Changing a minibinder against a Clostridium head-tail adaptor protein

The target is a head-tail adaptor protein from Clostridium.

Target sequence: MYRDIMTLIAVSNDGKDPDGYPQEAEHSTEVYADKQSVKRSEFYASMQSGVNAVTVFKTRVEDFEYASYTAVNGAVYEPTRVLHQGRKYQIQRTYVNPKDSDQIELTCSDLGVVQSG

Starting minibinder sequence: SNKLKRWFRELKRMYEELEKLEGKEEKIKQLEKIAEKVKELRDEGYDEKAIDFMLKLAKKLREAVLKGDPQKVEQLINFGKAFMDVLEEEQN

The predicted pose of the binder on its target:
Amino acid sequence: MYRDIMTLIAVSNDGKDPDGYPQEAEHSTEVYADKQSVKRSEFYASMQSGVNAVTVFKTRVEDFEYASYTAVNGAVYEPTRVLHQGRKYQIQRTYVNPKDSDQIELTCSDLGVVQSG
Amino acid sequence: SNKLKRWFRELKRMYEELEKLEGKEEKIKQLEKIAEKVKELRDEGYDEKAIDFMLKLAKKLREAVLKGDPQKVEQLINFGKAFMDVLEEEQN
Repeated sequence: MYRDIMTLIAVSNDGKDPDGYPQEAEHSTEVYADKQSVKRSEFYASMQSGVNAVTVFKTRVEDFEYASYTAVNGAVYEPTRVLHQGRKYQIQRTYVNPKDSDQIELTCSDLGVVQSG
Repeated sequence: SNKLKRWFRELKRMYEELEKLEGKEEKIKQLEKIAEKVKELRDEGYDEKAIDFMLKLAKKLREAVLKGDPQKVEQLINFGKAFMDVLEEEQN
């Protein structure tokens, strides 16, 4: 059961600025989600591995796939960032547990508060 | 305990102040203050593994500041603030 909302952001390279130069394009999709509780042991493991990513979001696999962007040339860009309660996150890895295969876990590093709109 | 809750809130505020500082030297001085604050918990008999973790984090932050890696500094500050939230919540 998902009790929260997050924004999944796919980033493609098929955008242009007003002068026609290449620019990244963001593709945002709001999805239902749960943010996982974190225990202190997760921090110990994360620091030992060198990956400081302890924020985990869960959502439906089909919502994660829906949030992907397909460019005109057929390239698919999966979400790589999360916006949740004014904080931006980088998705470092995804995991689908075979025993609960309609859910996807997004392990994220915290990029901080979004200040500009 | 309320004492530990206030301690972790104060340490979190020290990380927030670190985030606002612009200069390397100011950040290093703030990290020294953070490390000293963490060492006070040893006098209180707090969990040595948590104390060692917090000191190691301050050391990693110092290294990132000296290397001039602002994205790593931001990530480690947010990591530290999240850890303080967890320790504070454990006092409930």

Every structure and every statement about binding here comes from computation, not from experiment.

Step 1. The binder changes p.Gln75Phe + p.Glu90Asp rank lower than the starting design, which remains the current lead. Gln75 has no steady partner, but Glu90, also on helix 4, forms a salt bridge with target Arg40. The shorter aspartate may reach it poorly, although the variant cannot be placed reliably and either change could be responsible.

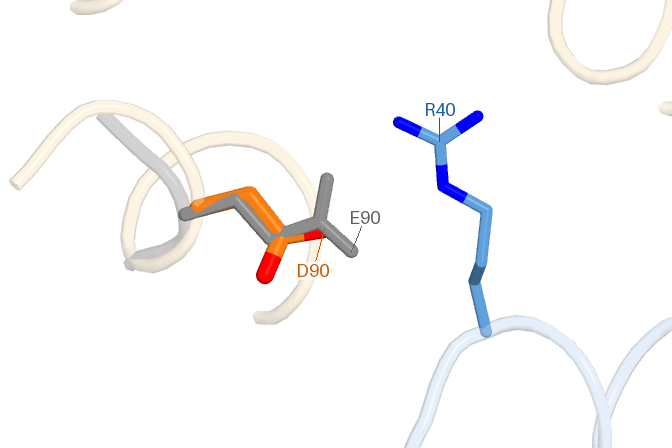
Binder p.Glu90Asp beside target Arg40, overlaid on the earlier design's pose, with the old side chain gray, the new one orange and the target blue. Each close-up shows one of several predicted models, with close polar atoms joined by dashes; some don't hold up in repeat predictions, and the text doesn't count them.

Step 2. With p.Phe83Leu + p.Leu87Lys, the design is predicted to bind far more weakly. In the current lead, Phe83 rests against target Arg40, Phe43 and Tyr44, and Leu87 against Arg40. No dependable binding mode emerges, plausibly because an aromatic surface is lost and a positive charge arrives beside the arginine.

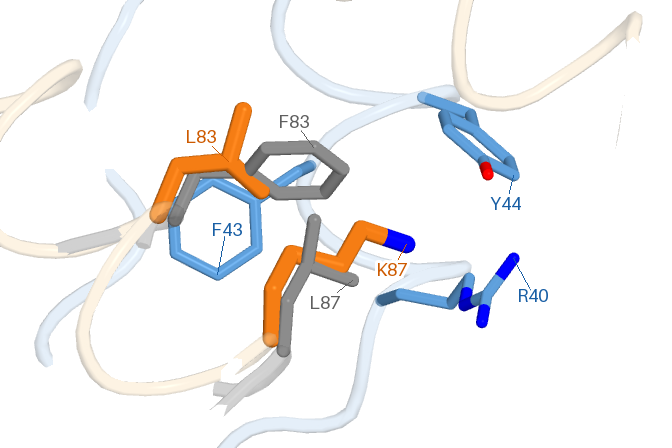
Binder p.Phe83Leu + p.Leu87Lys, overlaid on the earlier pose, with target Arg40, Phe43 and Tyr44.

Step 3. The pair p.Lys56Ala + p.Lys72Arg ranks about the same and is not kept. On helix 3, alanine gives up most of the contact Lys56 makes with target Met47, suggesting that this contact is dispensable. At binder position 72, either side chain only grazes target Gly50 and Asn52.

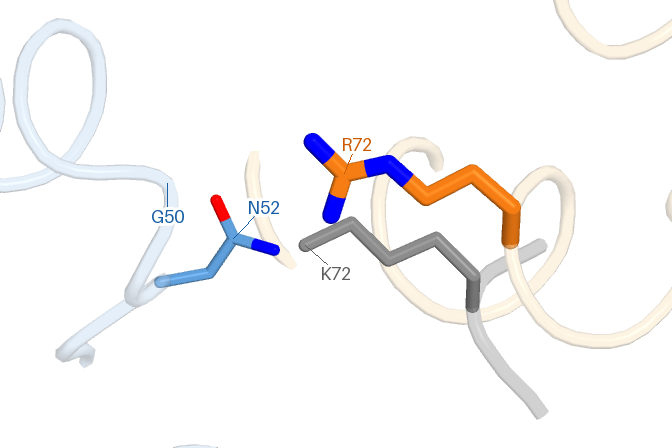
Binder p.Lys72Arg with target Gly50 and Asn52.

Step 4. The change p.Gln71Glu leaves predicted binding essentially unchanged, so the current lead stays. Neither side chain at this helix 4 position contacts the target steadily, which probably explains why the added charge matters little.

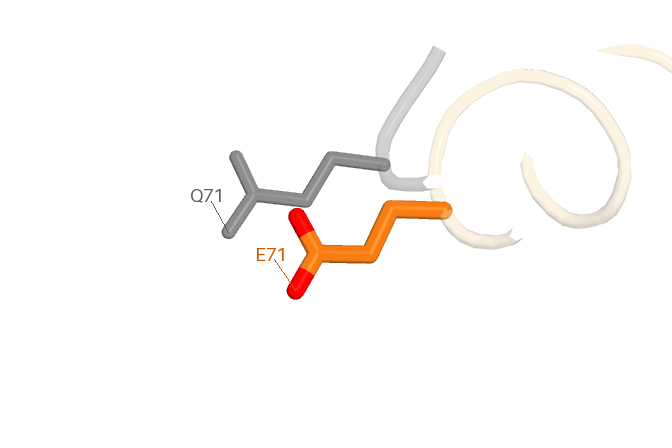
Binder p.Gln71Glu, with no target residue close enough to draw.

Step 5. For p.Leu61Ile, the computed effect is neutral, and the change is dropped. This helix 3 position stays hydrophobic and has no lasting contact with the target before or after.

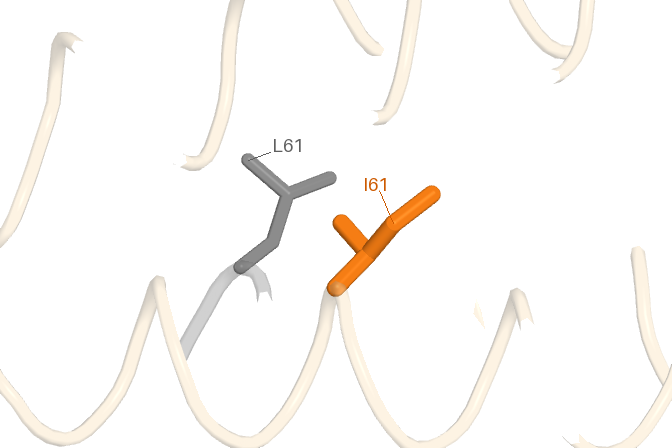
Binder p.Leu61Ile, with no target residue within drawing range.

Step 6. Combining p.Leu57Glu + p.Phe83Ser is computed to be highly unfavorable. Binder Leu57 only brushes target Met47, but glutamate would bring a charge near that nonpolar side chain. Serine removes the ring that meets target Arg40, Phe43 and Tyr44. Both are plausible penalties, though the variant's position on the target is uncertain.

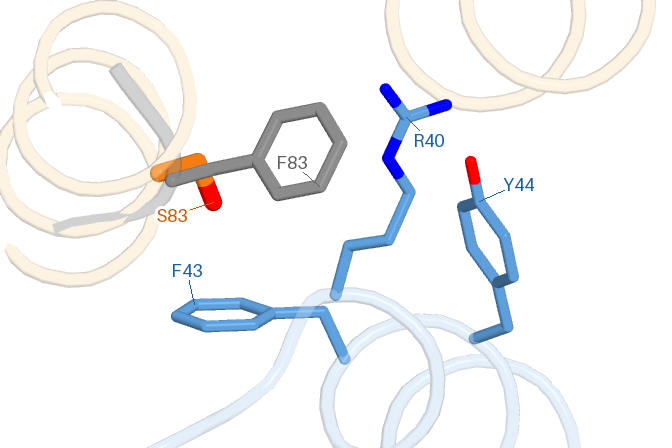
Binder p.Phe83Ser, overlaid on the earlier pose, with target Arg40, Phe43 and Tyr44.

Step 7. The variant p.Phe53Trp + p.Glu90Leu is expected to be a much weaker binder. Phe53, on helix 3 of the current lead, nestles against target Phe43, Tyr44 and Met47. Tryptophan may be too bulky there, and leucine cannot replace the salt bridge to target Arg40. The modelled complex is too uncertain to confirm either idea.

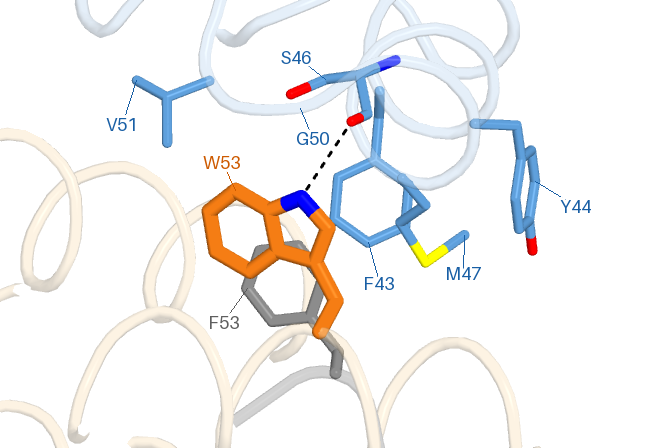
Binder p.Phe53Trp with target Phe43, Tyr44, Ser46, Met47, Gly50 and Val51.

Step 8. A design carrying p.Phe53Glu + p.Phe79Leu ranks lower. Binder Phe79 ordinarily spans target Phe43, Ser46, Met47, Asn52 and Val54, a surface that leucine may cover less well. Glutamate at position 53 would face a largely hydrophobic patch. These remain inferences, as the variant has no trustworthy placement.

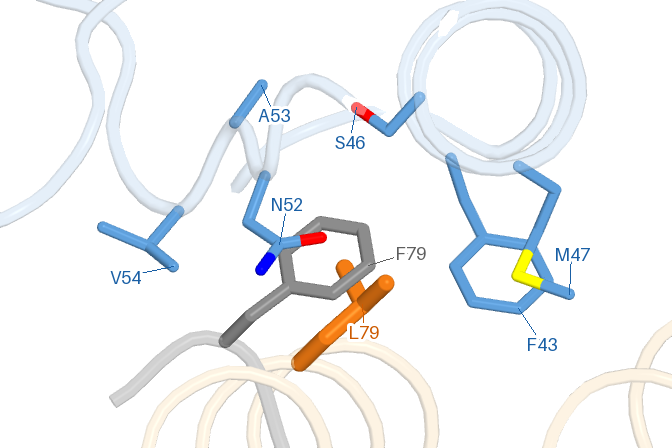
Binder p.Phe79Leu with target Phe43, Ser46, Met47, Asn52, Ala53 and Val54.

Step 9. With p.Phe53Tyr + p.Lys56Thr, the minibinder is predicted to bind more weakly. Both original residues lie against target Met47, and the new contacts cannot be assigned reliably. Alanine is tolerated at position 56 in step 3, so suspicion falls on the tyrosine hydroxyl, but threonine could also disturb helix 3.

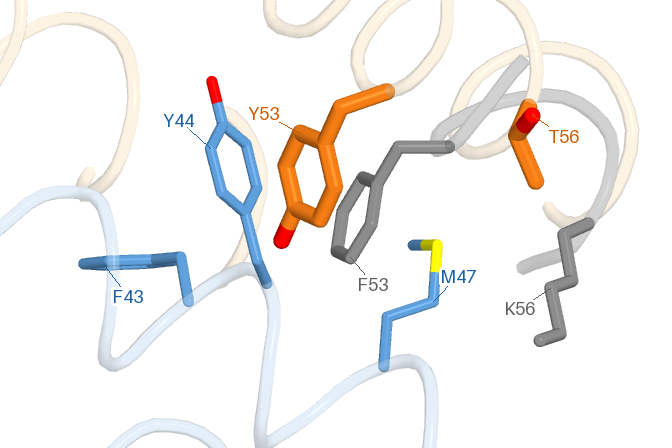
Binder p.Phe53Tyr + p.Lys56Thr with target Phe43, Tyr44 and Met47.

Step 10. The pair p.Ala50Ser + p.Gln75Val is predicted to bind much more tightly and becomes the current lead. Where Ala50 on helix 3 only skims target Arg40 and Tyr44, serine hydrogen-bonds to both. Val75 lightly meets target Asn52, Ser109, Asp110 and Leu111, whereas glutamine has no steady contact, and binder Phe79 now also reaches target Ala53. Added polar bonding and a closer fit of helix 4 may both contribute.

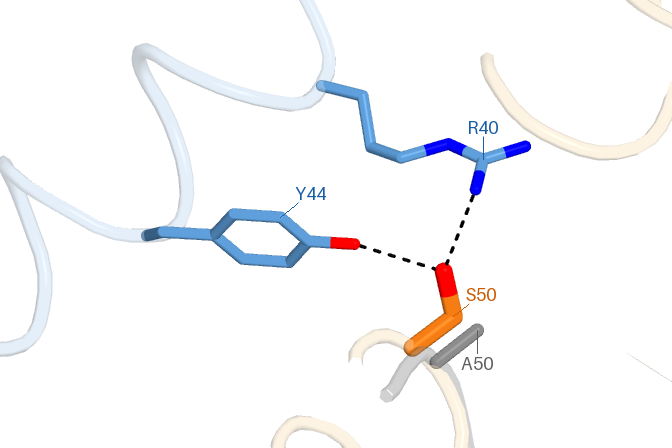
Binder p.Ala50Ser with target Arg40 and Tyr44.

Step 11. Adding p.Glu74Arg + p.Glu90Gln to the current lead is computed to be strongly unfavorable. Binder Glu74 lies at the fringe of target Asp110, Leu111 and Gly112, while Glu90 pairs with target Arg40. Reversing one charge or neutralizing the other could explain why no convincing complex emerges.

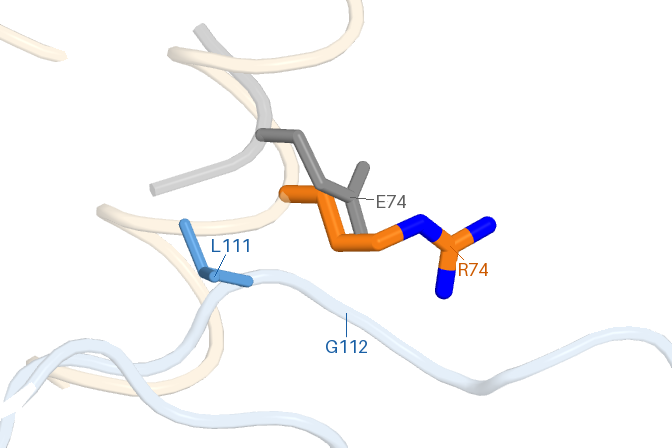
Binder p.Glu74Arg with target Leu111 and Gly112.

Step 12. The variant p.Phe53Met + p.Val75Gln ranks far lower. Met53 keeps target Tyr44 and Met47 but loses Phe43, while Gln75 leans on target Leu111. Elsewhere, binder Lys56 parts from Met47, binder Phe83 parts from Tyr44, and binder Asn78 loses a hydrogen bond to the backbone of target Asp110. The pair appears to loosen the interface along both helices.

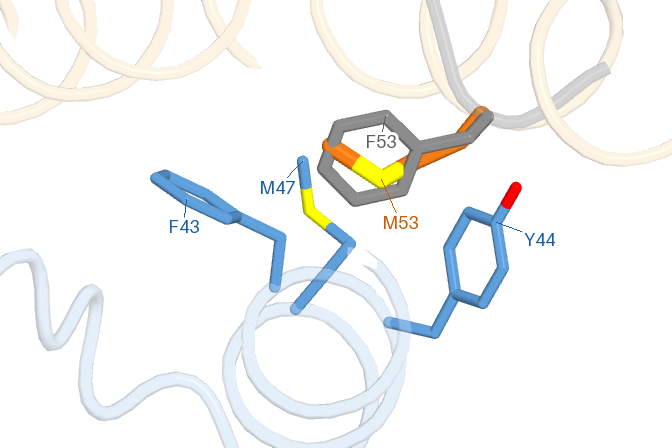
Binder p.Phe53Met with target Phe43, Tyr44 and Met47.

Step 13. From p.Phe53Trp + p.Leu76Ser, a much weaker binder is expected. Trp53 trades target Phe43 for Gln48, and Ser76 turns a faint contact with target Asn52 into a hydrogen bond. However, binder Lys56 and Lys60 leave target Met47, and binder Phe79 leaves target Ser46. The larger ring may displace its neighbors, though its effect is not isolated.

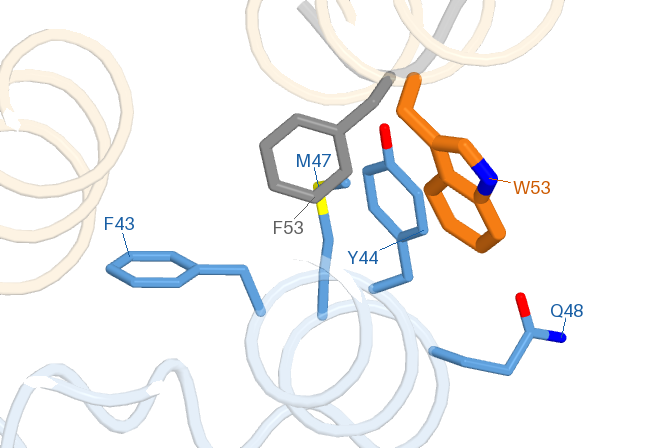
Binder p.Phe53Trp with target Phe43, Tyr44, Met47 and Gln48.

Step 14. The change p.Glu19Gln ranks higher and joins Ser50 and Val75 in the current lead. It removes a negative charge from helix 1, where neither residue steadily touches the target. The contacts do not explain this gain.

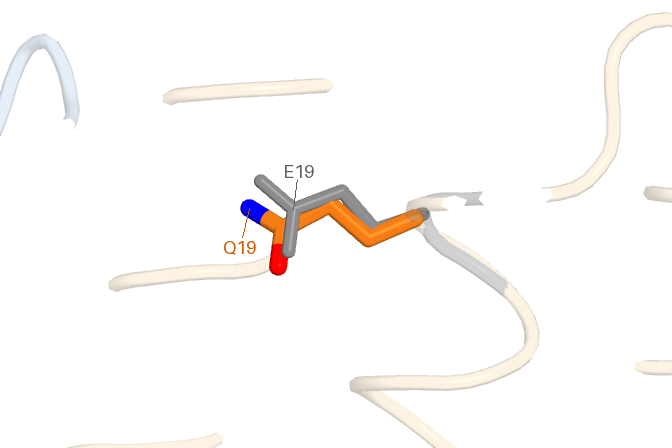
Binder p.Glu19Gln, with no target residue near enough to show.

Step 15. On its own, p.Val75Gln is predicted to bind far more weakly and is not kept. In the current lead, Val75 sits against target Leu111. Glutamine instead contacts target Asn52 and Ser109, hydrogen-bonding to the former. A compact hydrophobic contact seems worth more here than that bond, which suggests that valine supplies at least part of the gain in step 10.

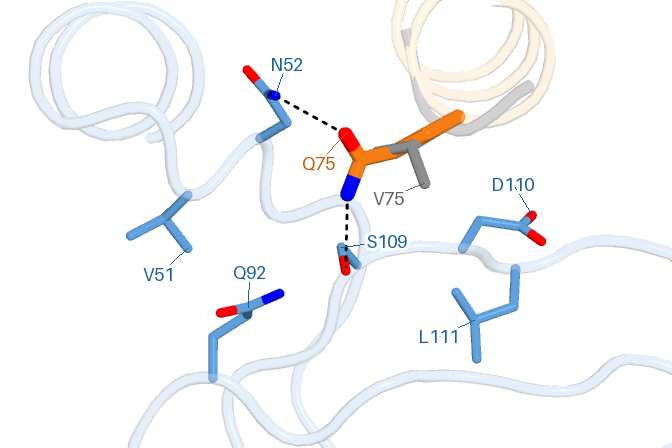
Binder p.Val75Gln with target Val51, Asn52, Gln92, Ser109, Asp110 and Leu111.

Step 16. Together, p.Asn78Gln + p.Glu90Leu are computed to be very unfavorable. Binder Asn78 hydrogen-bonds to the backbone of target Asp110, a geometry the longer glutamine may miss, and leucine removes the charge that pairs with target Arg40. The variant's binding mode is unresolved, and the two effects cannot be separated.

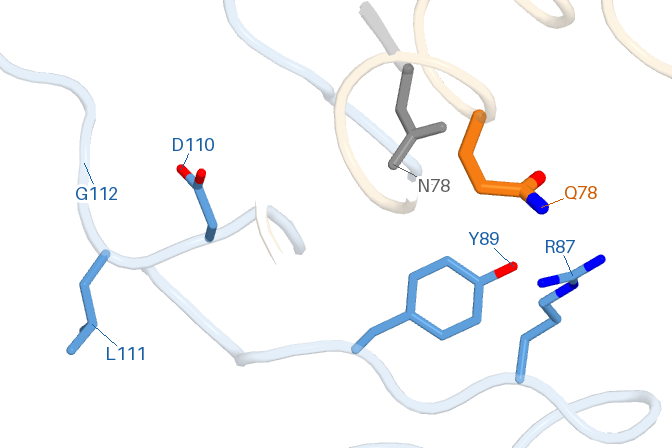
Binder p.Asn78Gln with target Arg87, Tyr89, Asp110, Leu111 and Gly112.

Step 17. With p.Leu76Ile + p.Phe83Trp, the design ranks much lower. Position 76 remains only in glancing contact with target Asn52. Trp83 keeps target Phe43 and Tyr44 but loses Arg40, as do binder Val86 and Leu87, while binder Gln71 gains target Leu111. One possible reading is that the bulkier ring tilts the end of helix 4 away from Arg40.

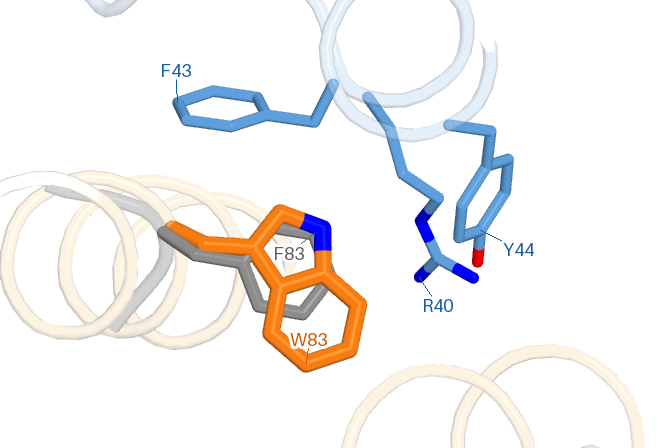
Binder p.Phe83Trp with target Arg40, Phe43 and Tyr44.

The best design overall comes from step 14. It carries p.Glu19Gln + p.Ala50Ser + p.Gln75Val, has a confidently modelled interface, and is predicted to bind much more tightly than the start.

Final sequence: SNKLKRWFRELKRMYEELQKLEGKEEKIKQLEKIAEKVKELRDEGYDEKSIDFMLKLAKKLREAVLKGDPQKVEVLINFGKAFMDVLEEEQN

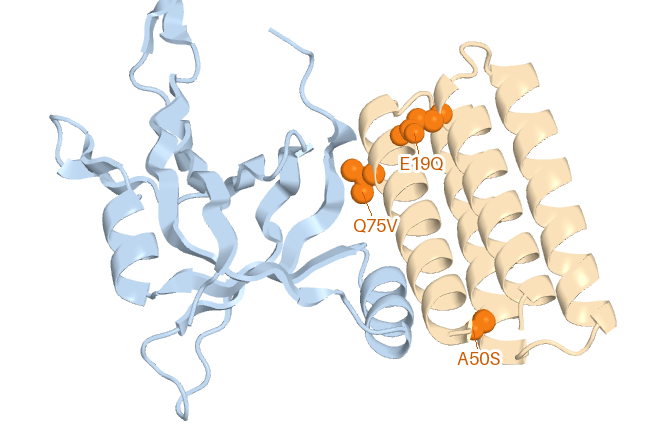
The final complex, with the target pale blue, the binder pale orange and the side chains that differ from the start as orange spheres.

For this target, the predictions favor phenylalanines at binder positions 53, 79 and 83, on helices 3 and 4, which together cover target Phe43, Tyr44 and Met47. Around that core, the preferred design offers acidic Asp47 and Glu90 to target Arg40, with nonpolar Val86 and Leu87 alongside. The small polar Ser50 hydrogen-bonds to target Arg40 and Tyr44, although it is never tested alone. Toward the other edge, compact hydrophobic Val75 meets target Leu111, and the short amide of Asn78 bonds to the backbone of target Asp110. Binder Gln19 is also favored, for no evident interface reason.

The predictions most directly disfavor glutamine at position 75, even when it adds a hydrogen bond. They also argue against making the core rings larger, smaller or more polar, and against replacing Glu90, with the caution that each of those results comes from a pair of changes.